The target is a kringle domain of human tissue-type plasminogen activator: CYFGNGSAYRGTHSLTESGASCLPWNSMILIGKVYTAQNPSAQALGLGKHNYCRNPDGDAKPWCHVLKNRRLTWEYCDVPSC

The starting binder is an antibody Fv, numbered sequentially along each chain: VH: QVQLVQSGAEVKKPGASVKVSCKASGYTFTSHYMNWVRQAPGQGLEWMGDIQPLIAFTQYDKKFQGRVTMTRDTSISTAYMELSRLRSDDTAVYYCARLPAPSPFYPYDAVWGQGTTVTVSS VL: DIQMTQSPSFLSASVGDRVTITCRASQGGRIYVAWYQQKPEKAPKRLIYANSNLASGVPSRFSGSGSGTEFTLTISSLQPEDFATYYCQQLVHYPYTFGQGTKLEIK

The two are predicted to dock like this:
């Protein structure tokens, strides 16, 4: 579960509300995007070599990048609030 | 100085193809997505697609899927957009752009090429 | 796809006026918007990124605000060089759609 908006969430949930698998934050598709494992602040934001849900931008809840129908997008994760 | 310089104007007949180039300088070409946007005369801006230059991963707006091909040559920091089976309503100025960051967290400015006029007339 | 609808489509104002241009997204949630200025026969020029952040070198009379589905660009004291067409663009969901534009005419 996550507290508040999940900015501190560091769990291992890796599925979105639609059941899609999160892309790894170090995926090469993400090179050039802001929230990636290559961000200078990645460690502080909980981003790294994993595909776990995170909230690096102060959104309403944890999310991740997903690839749907060859289109890069993002979705909220199905992580319960504590 | 971050700069995008595009190839010159083109005049084409319907059914032909056009390939527009966009040479980047002043930043690491493979570290940012390159976007293509067009603007028909008197009309607004229309996003066409983008490419991640390191791995050549492309995403196209469905309107152009099947007619557009976005490529690059990393050795000369140049992106290309090719549009096939041209119609008169493809007449537009075509821009390459590095779009701005979607977040205040890791900001970088937008950079636009000067535009390439493509005219399709019979 | 997210549609971005700008209002008004045309705006006529005098030098010194405060003007506001609105951009509305067809879907809410996580939306980040950029604003651009475009003068005739020129490439678009950056103004605002991430809803409210002023791009480098842009005069402080320009400001952005908004969240959810409604976003605004404000020019606090209109200058003669602000005659242009203004566009919003959402930058979170592919395709990265633009608003239809707002043409600002200076009386």
């Amino acid at each position: 579960c996550y507290f508040g908006n999940g900015s501190a969430y560091r769990g291992t949930h890796s599925l979105t509300e639609s059941g899609a698998s999160c892309l790894p934050w170090n995926s090469m598709i993400l090179i050039g995007k802001v929230y990636t494992a290559q961000n200078p602040s990645a460690q502080a934001l909980g981003l790294g070599k994993h595909n776990y849900c995170r909230n690096p931008d102060g959104d309403a809840k944890p999310w991740c990048h997903v690839l749907k129908n060859r289109r890069l997008t993002w979705e909220y994760c199905d992580v319960p609030s504590c | 100085q971050v700069q995008l310089v595009q190839s010159g104007a083109e005049v084409k007949k319907p059914g032909a193809s056009v390939k527009v180039s966009c040479k980047a300088s002043g930043y690491t070409f493979t570290s940012h997505y390159m976007n293509w946007v067009r603007q028909a005369p008197g009309q607004g801006l229309e996003w066409m697609g983008d490419i991640q230059p390191l791995i050549a991963f492309t995403q196209y707006d469905k309107k152009f899927q099947g007619r557009v091909t976005m490529t690059r040559d990393t050795s000369i920091s140049t992106a290309y957009m090719e549009l096939s089976r041209l119609r008169s309503d493809d007449t537009a100025v075509y821009y390459c752009a590095r779009l701005p960051a979607p977040s205040p967290f890791y900001p970088y400015d937008a950079v636009w090429g000067q535009g390439t006029t493509v005219t399709v007339s019979s | 796809d997210i549609q971005m609808t700008q209002s008004p489509s045309f705006l006529s104002a005098s030098v010194g006026d405060r003007v506001t241009i609105t951009c509305r997204a067809s879907q809410g949630g996580r939306i980040y918007v950029a604003w651009y200025q475009q003068k005739p026969e020129k490439a678009p020029k950056r103004l605002i990124y991430a809803n409210s952040n002023l791009a480098s070198g842009v005069p402080s009379r320009f400001s952005g605000s908004g969240s959810g589905t409604e976003f605004t660009l404000t020019i606090s004291s209109l200058q003669p060089e602000d005659f242009a067409t203004y566009y919003c663009q959402q930058l979170v969901h592919y395709p990265y759609t633009f608003g239809q534009g707002t043409k600002l005419e200076i009386k």

The site on the target includes nonpolar M28 and I29, a loop stretch from I31 to S41, acidic D57 and D59, and strand residues such as L72 and W74. All structures and binding outcomes here are computed, and none comes from an experiment.

## Variant 1

What does heavy-chain Y108K do? Predicted binding is about unchanged. The tyrosine's hydrogen bond to the target's G32 backbone goes, and lysine finds no lasting partner. New bonds from heavy-chain Y106 to the backbone of target K33 and V34 may compensate. The starting design remains the parent sequence, the best so far.

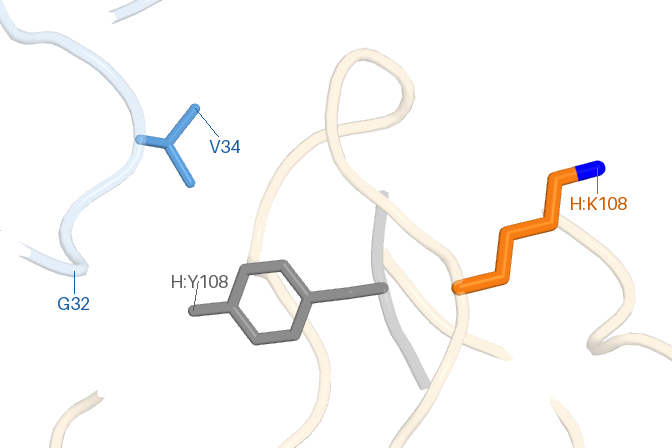
Heavy-chain Y108K near target G32 and V34, with the old side chain gray, the new one orange and target residues blue. These views use one predicted model apiece and draw its polar contacts as dashes; the discussion ignores those that don't recur across predictions.

## Variant 2

How does heavy-chain Y33R fare? It is a far poorer predicted binder. Tyrosine hydrogen-bonds to the target's I29 backbone and rests against target K33. Arginine may be repelled by that lysine, though the variant cannot be placed reliably.

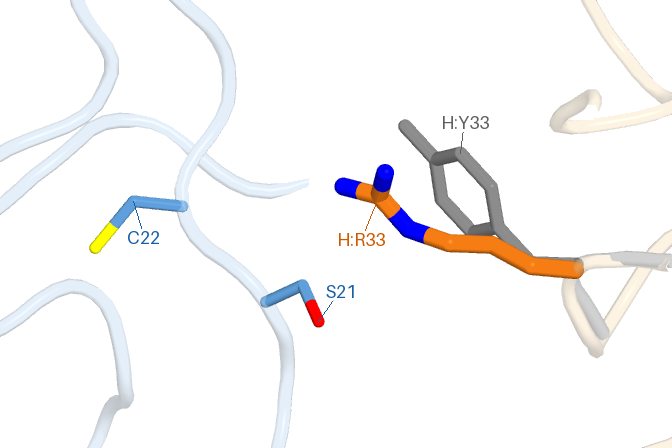
Heavy-chain Y33R with target S21 and C22, the old binder overlaid on the new pose.

## Variant 3

What follows from light-chain R30W? The variant is predicted to bind far worse. Arginine forms a salt bridge with target D57 and lies against D59 and W63. The new pose is uncertain, but losing a positive charge beside this acidic patch is a likely cause.

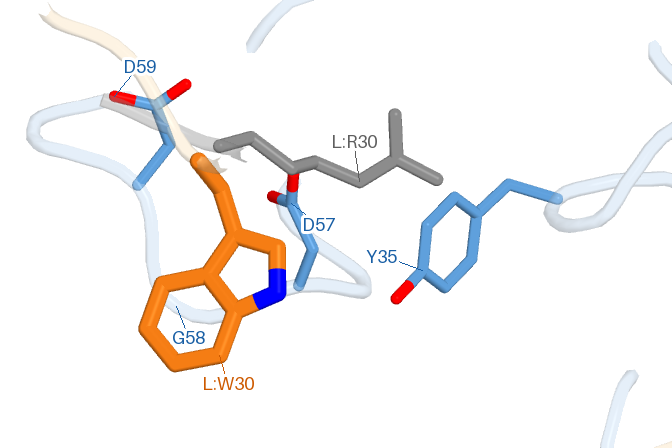
Light-chain R30W with target Y35, D57, G58 and D59, the old binder overlaid on the new pose.

## Variant 4

Does light-chain L91Q matter? It is predicted to bind better and becomes the parent sequence. Neither residue holds a target contact. Elsewhere, heavy-chain Y106 meets target V34 as heavy-chain P102 leaves it, but the contacts do not clearly explain the gain.

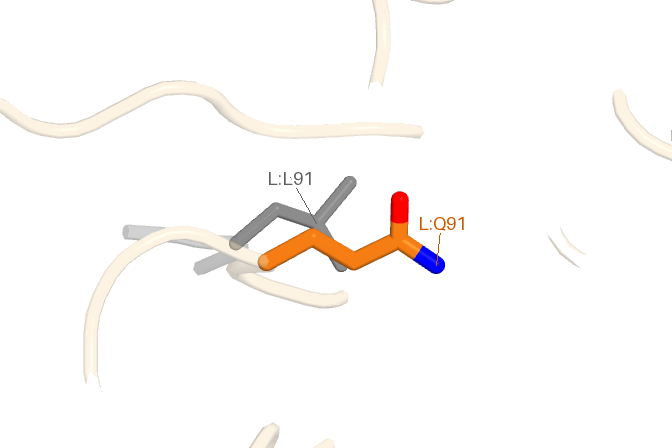
Light-chain L91Q, with no target residue near enough to draw.

## Variant 5

What happens with heavy-chain F105T? It underperforms in silico. In the parent sequence, phenylalanine lies across target Y35, N39 and S41, whereas threonine only grazes Y35. The small side chain probably covers too little of this loop.

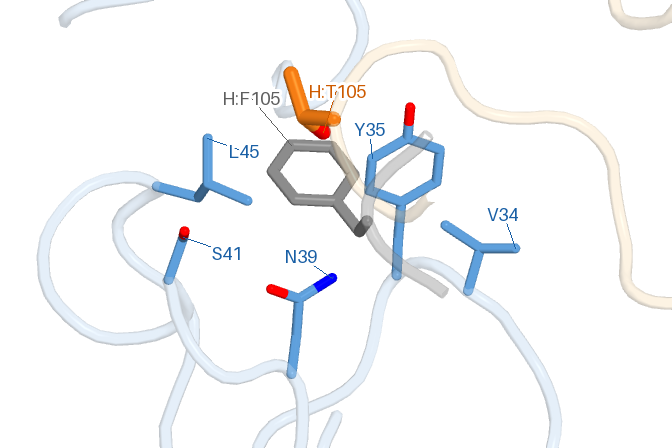
Heavy-chain F105T with target Y35, N39 and S41.

## Variant 6

How do heavy-chain A56G and light-chain V92G act together? Predicted binding stays level, so the parent sequence stands. Heavy-chain position 56 has no stable target contact either way, and light-chain position 92 only brushes target W74 before and after. Removing these side chains appears to cost little.

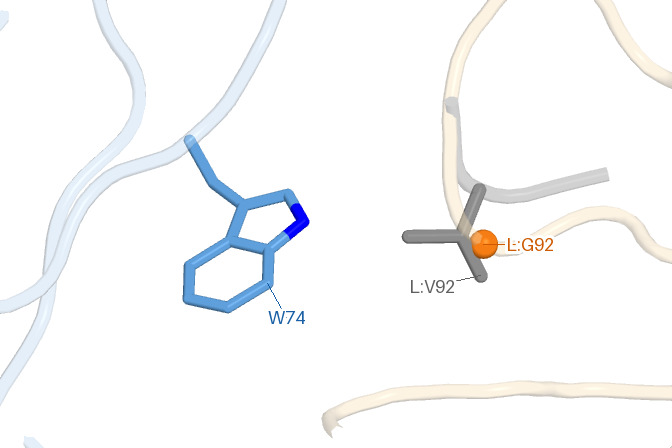
Light-chain V92G beside target W74.

## Variant 7

What comes of heavy-chain Y33M with light-chain Y32T and H93M? The variant is predicted to bind more weakly. Hydrogen bonds to the target's I29 backbone, D57 and W74 disappear, respectively, although light-chain M93 still leans on W74. Losing polar anchors plausibly hurts, but no single replacement can be blamed.

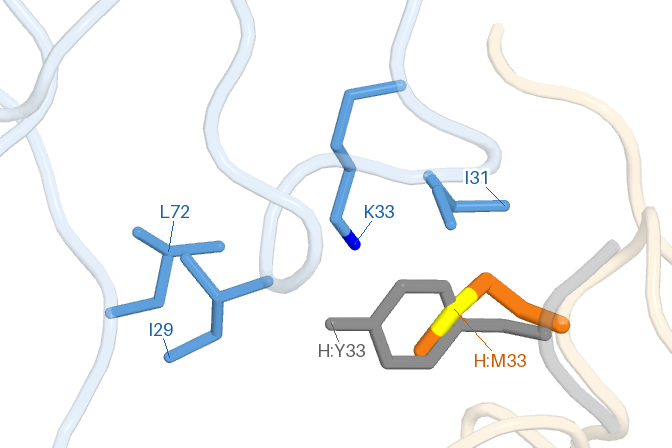
Heavy-chain Y33M with target I29, I31, K33 and L72.

## Variant 8

What if heavy-chain I55V joins heavy-chain A56G and light-chain V92G? This is a slightly better predicted binder, and all three replacements enter the parent sequence. Valine keeps isoleucine's contact with target M28 and I29, heavy-chain G56 has no steady partner, and the backbone of light-chain G92 now hydrogen-bonds to target W74. Only I55V separates this from variant 6, suggesting a small benefit in this setting.

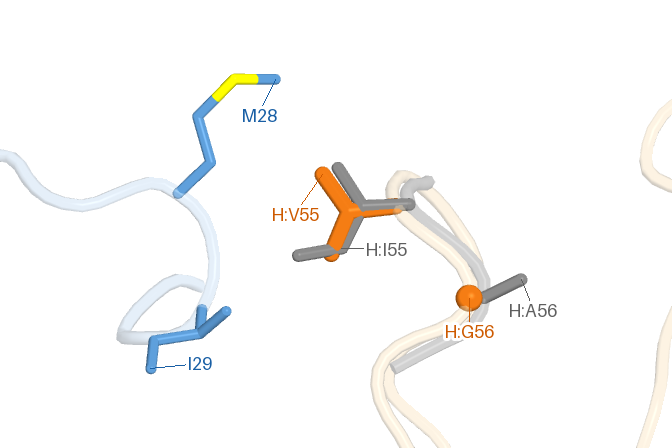
Heavy-chain I55V and A56G with target M28 and I29.

## Variant 9

Where do heavy-chain V55I and light-chain H93S lead? The pair outperforms the parent sequence in silico and is carried forward. The restored isoleucine still sits against target M28 and I29. Serine keeps a hydrogen bond to target W74 without histidine's ring contact, and neighboring light-chain Y94 gains a hydrogen bond to target K33. A small polar residue may let this loop settle better, though neither replacement is tested alone.

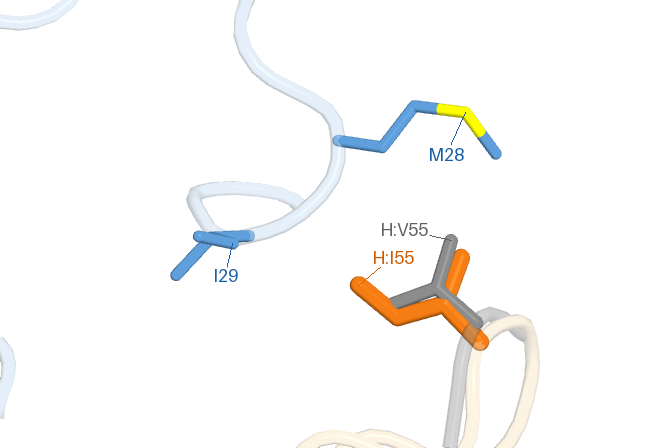
Heavy-chain V55I with target M28 and I29.

## Variant 10

What is the effect of heavy-chain S31D and I55V? The variant is predicted to bind about as well, and is not kept. Aspartate, like serine, only skims target I31 and G32, while valine preserves the contact with target M28 and I29. That nonpolar patch seems to accept either branched side chain.

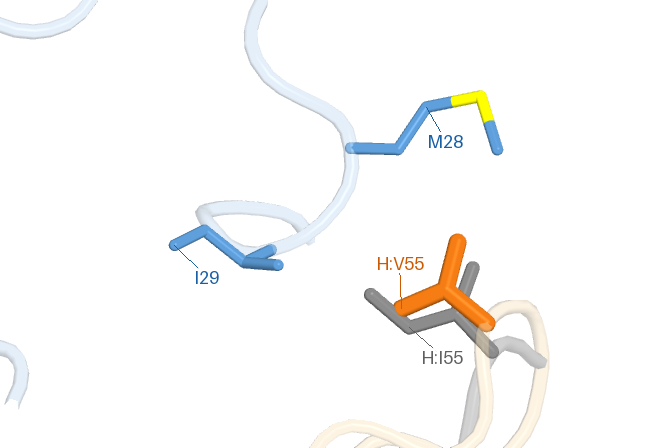
Heavy-chain I55V beside target M28 and I29.

## Variant 11

How about heavy-chain F57V with F105T? Together they give a poorer predicted binder. Heavy-chain F57 spans target I29, L67 and L72, but valine reaches only I29. Threonine again makes only glancing contact with the target's Y35 loop. Since F105T alone underperforms in variant 5, the cost of F57V is unclear.

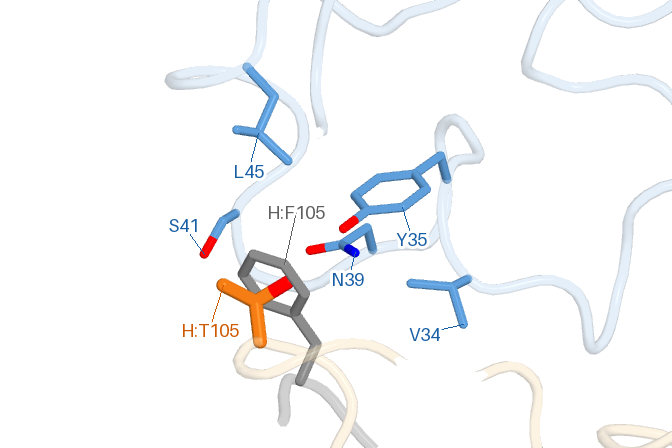
Heavy-chain F105T near target Y35, N39 and S41.

## Variant 12

What does heavy-chain S103V change? The variant is predicted to bind far more weakly. Both residues touch target V34, so that contact does not explain the drop. Serine's hydroxyl can bond to target Y35, as it appears to in the starting design, but that bond is absent from the parent sequence. Branched valine may instead disturb the shape of the binder's loop.

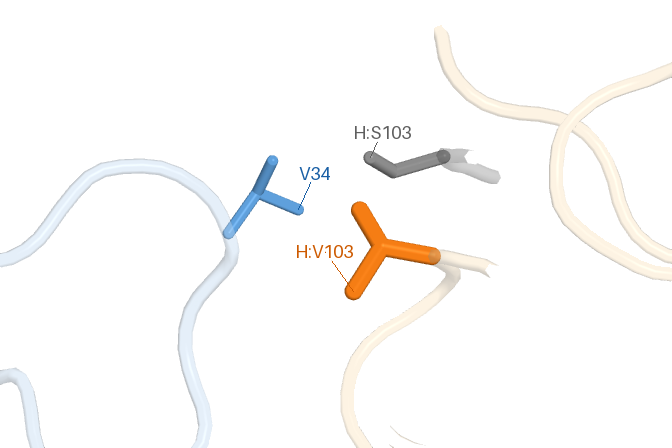
Heavy-chain S103V beside target V34.

## Variant 13

How does heavy-chain Q59M fare with light-chain Y96I? The combination underperforms by a wide margin in silico. In the parent sequence, the glutamine rests on target L72 and the tyrosine hydrogen-bonds to target K33. Isoleucine's side chain cannot make that bond, which may matter, but the new pose is unreliable and the two effects cannot be separated.

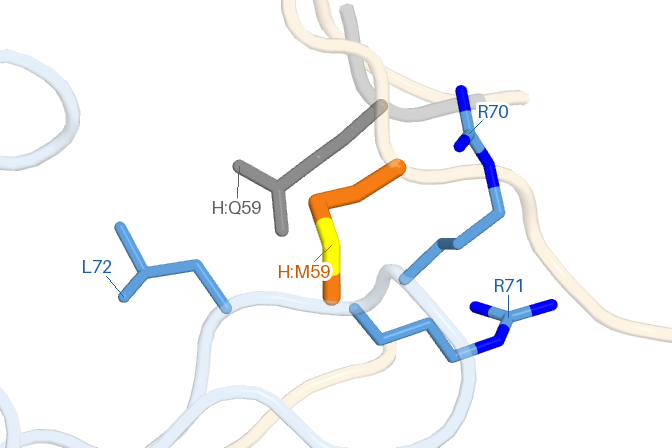
Heavy-chain Q59M with target R70, R71 and L72.

## Variant 14

What results from heavy-chain F105N with light-chain G29E and Y94D? The variant is predicted to bind worse. Asparagine gives up phenylalanine's broad contact and only grazes target P40 and S41. Where glycine brushed target W74, glutamate puts a negative charge beside target D59. Aspartate trades tyrosine's contacts with target K33 and L72 for a salt bridge to K33. Lost packing and charge repulsion may outweigh that bridge.

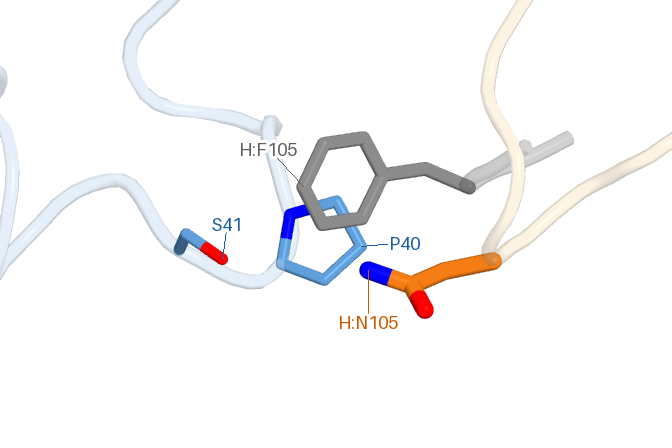
Heavy-chain F105N with target P40 and S41, the old binder overlaid on the new pose.

## Variant 15

Does light-chain G92V make a difference? It yields a poorer predicted binder. Valine makes fuller contact with target W74 than glycine does, yet heavy-chain F57, Y60 and A101 lose their respective contacts with target L72, R71 and V34. Bulk here may shift the wider interface. This lone replacement supports glycine in the current parent sequence, although variant 6 suggests the preference depends on context.

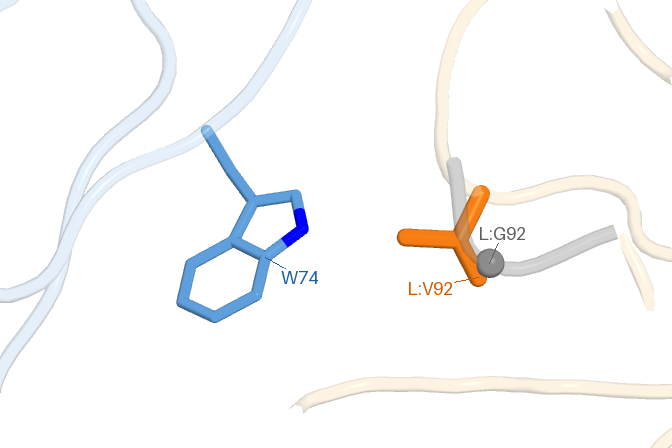
Light-chain G92V beside target W74.

## Variant 16

What do heavy-chain I55V and light-chain G92V and S93H do together? They underperform in silico. Heavy-chain V55 still meets target M28 and I29, light-chain V92 only brushes target W74, and histidine adds ring contact to the W74 hydrogen bond. As in variant 15, heavy-chain Y60 and A101 lose their target contacts, so the shared G92V may contribute.

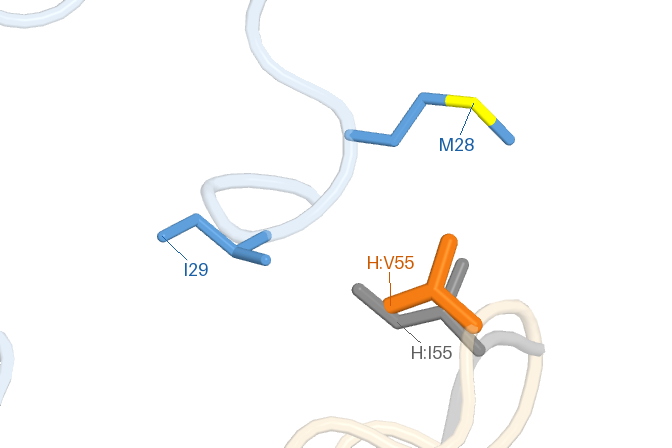
Heavy-chain I55V with target M28 and I29.

## What the predictions favor

The best design is variant 9, which carries heavy-chain A56G and light-chain L91Q, V92G and H93S: VH: QVQLVQSGAEVKKPGASVKVSCKASGYTFTSHYMNWVRQAPGQGLEWMGDIQPLIGFTQYDKKFQGRVTMTRDTSISTAYMELSRLRSDDTAVYYCARLPAPSPFYPYDAVWGQGTTVTVSS VL: DIQMTQSPSFLSASVGDRVTITCRASQGGRIYVAWYQQKPEKAPKRLIYANSNLASGVPSRFSGSGSGTEFTLTISSLQPEDFATYYCQQQGSYPYTFGQGTKLEIK

It is predicted to bind far better than the starting design, with moderate confidence in the modelled interface.

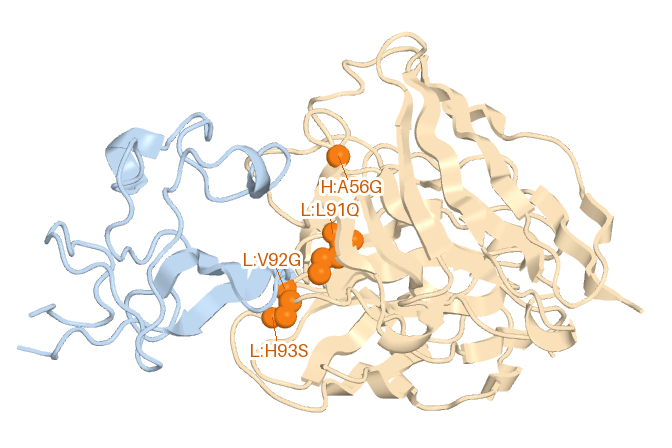
The final complex, with the target pale blue, the binder pale orange and side chains that differ from the start as orange spheres.

On the heavy chain, the predictions favor tyrosine at 33 to engage target I29 and K33, a broad ring at 105 over target Y35, N39 and S41, and serine rather than valine at 103. Nonpolar heavy-chain L54, I55 and F57 cover the target's M28, I29, L67 and L72, with valine also tolerated at 55.

On the light chain, they favor positively charged R30 against target D57 and D59, supported by Y32, and the hydrogen-bonding tyrosines Y94 and Y96 at target K33. Evidence for these three tyrosines comes only from combined replacements. Small light-chain G92 and S93 suit the area around target W74, and light-chain Q91 appears to help indirectly.

The predictions argue against shrinking the aromatic contacts, removing the polar anchors, placing negative charge beside target D59, or adding bulk at heavy-chain 103 or light-chain 92.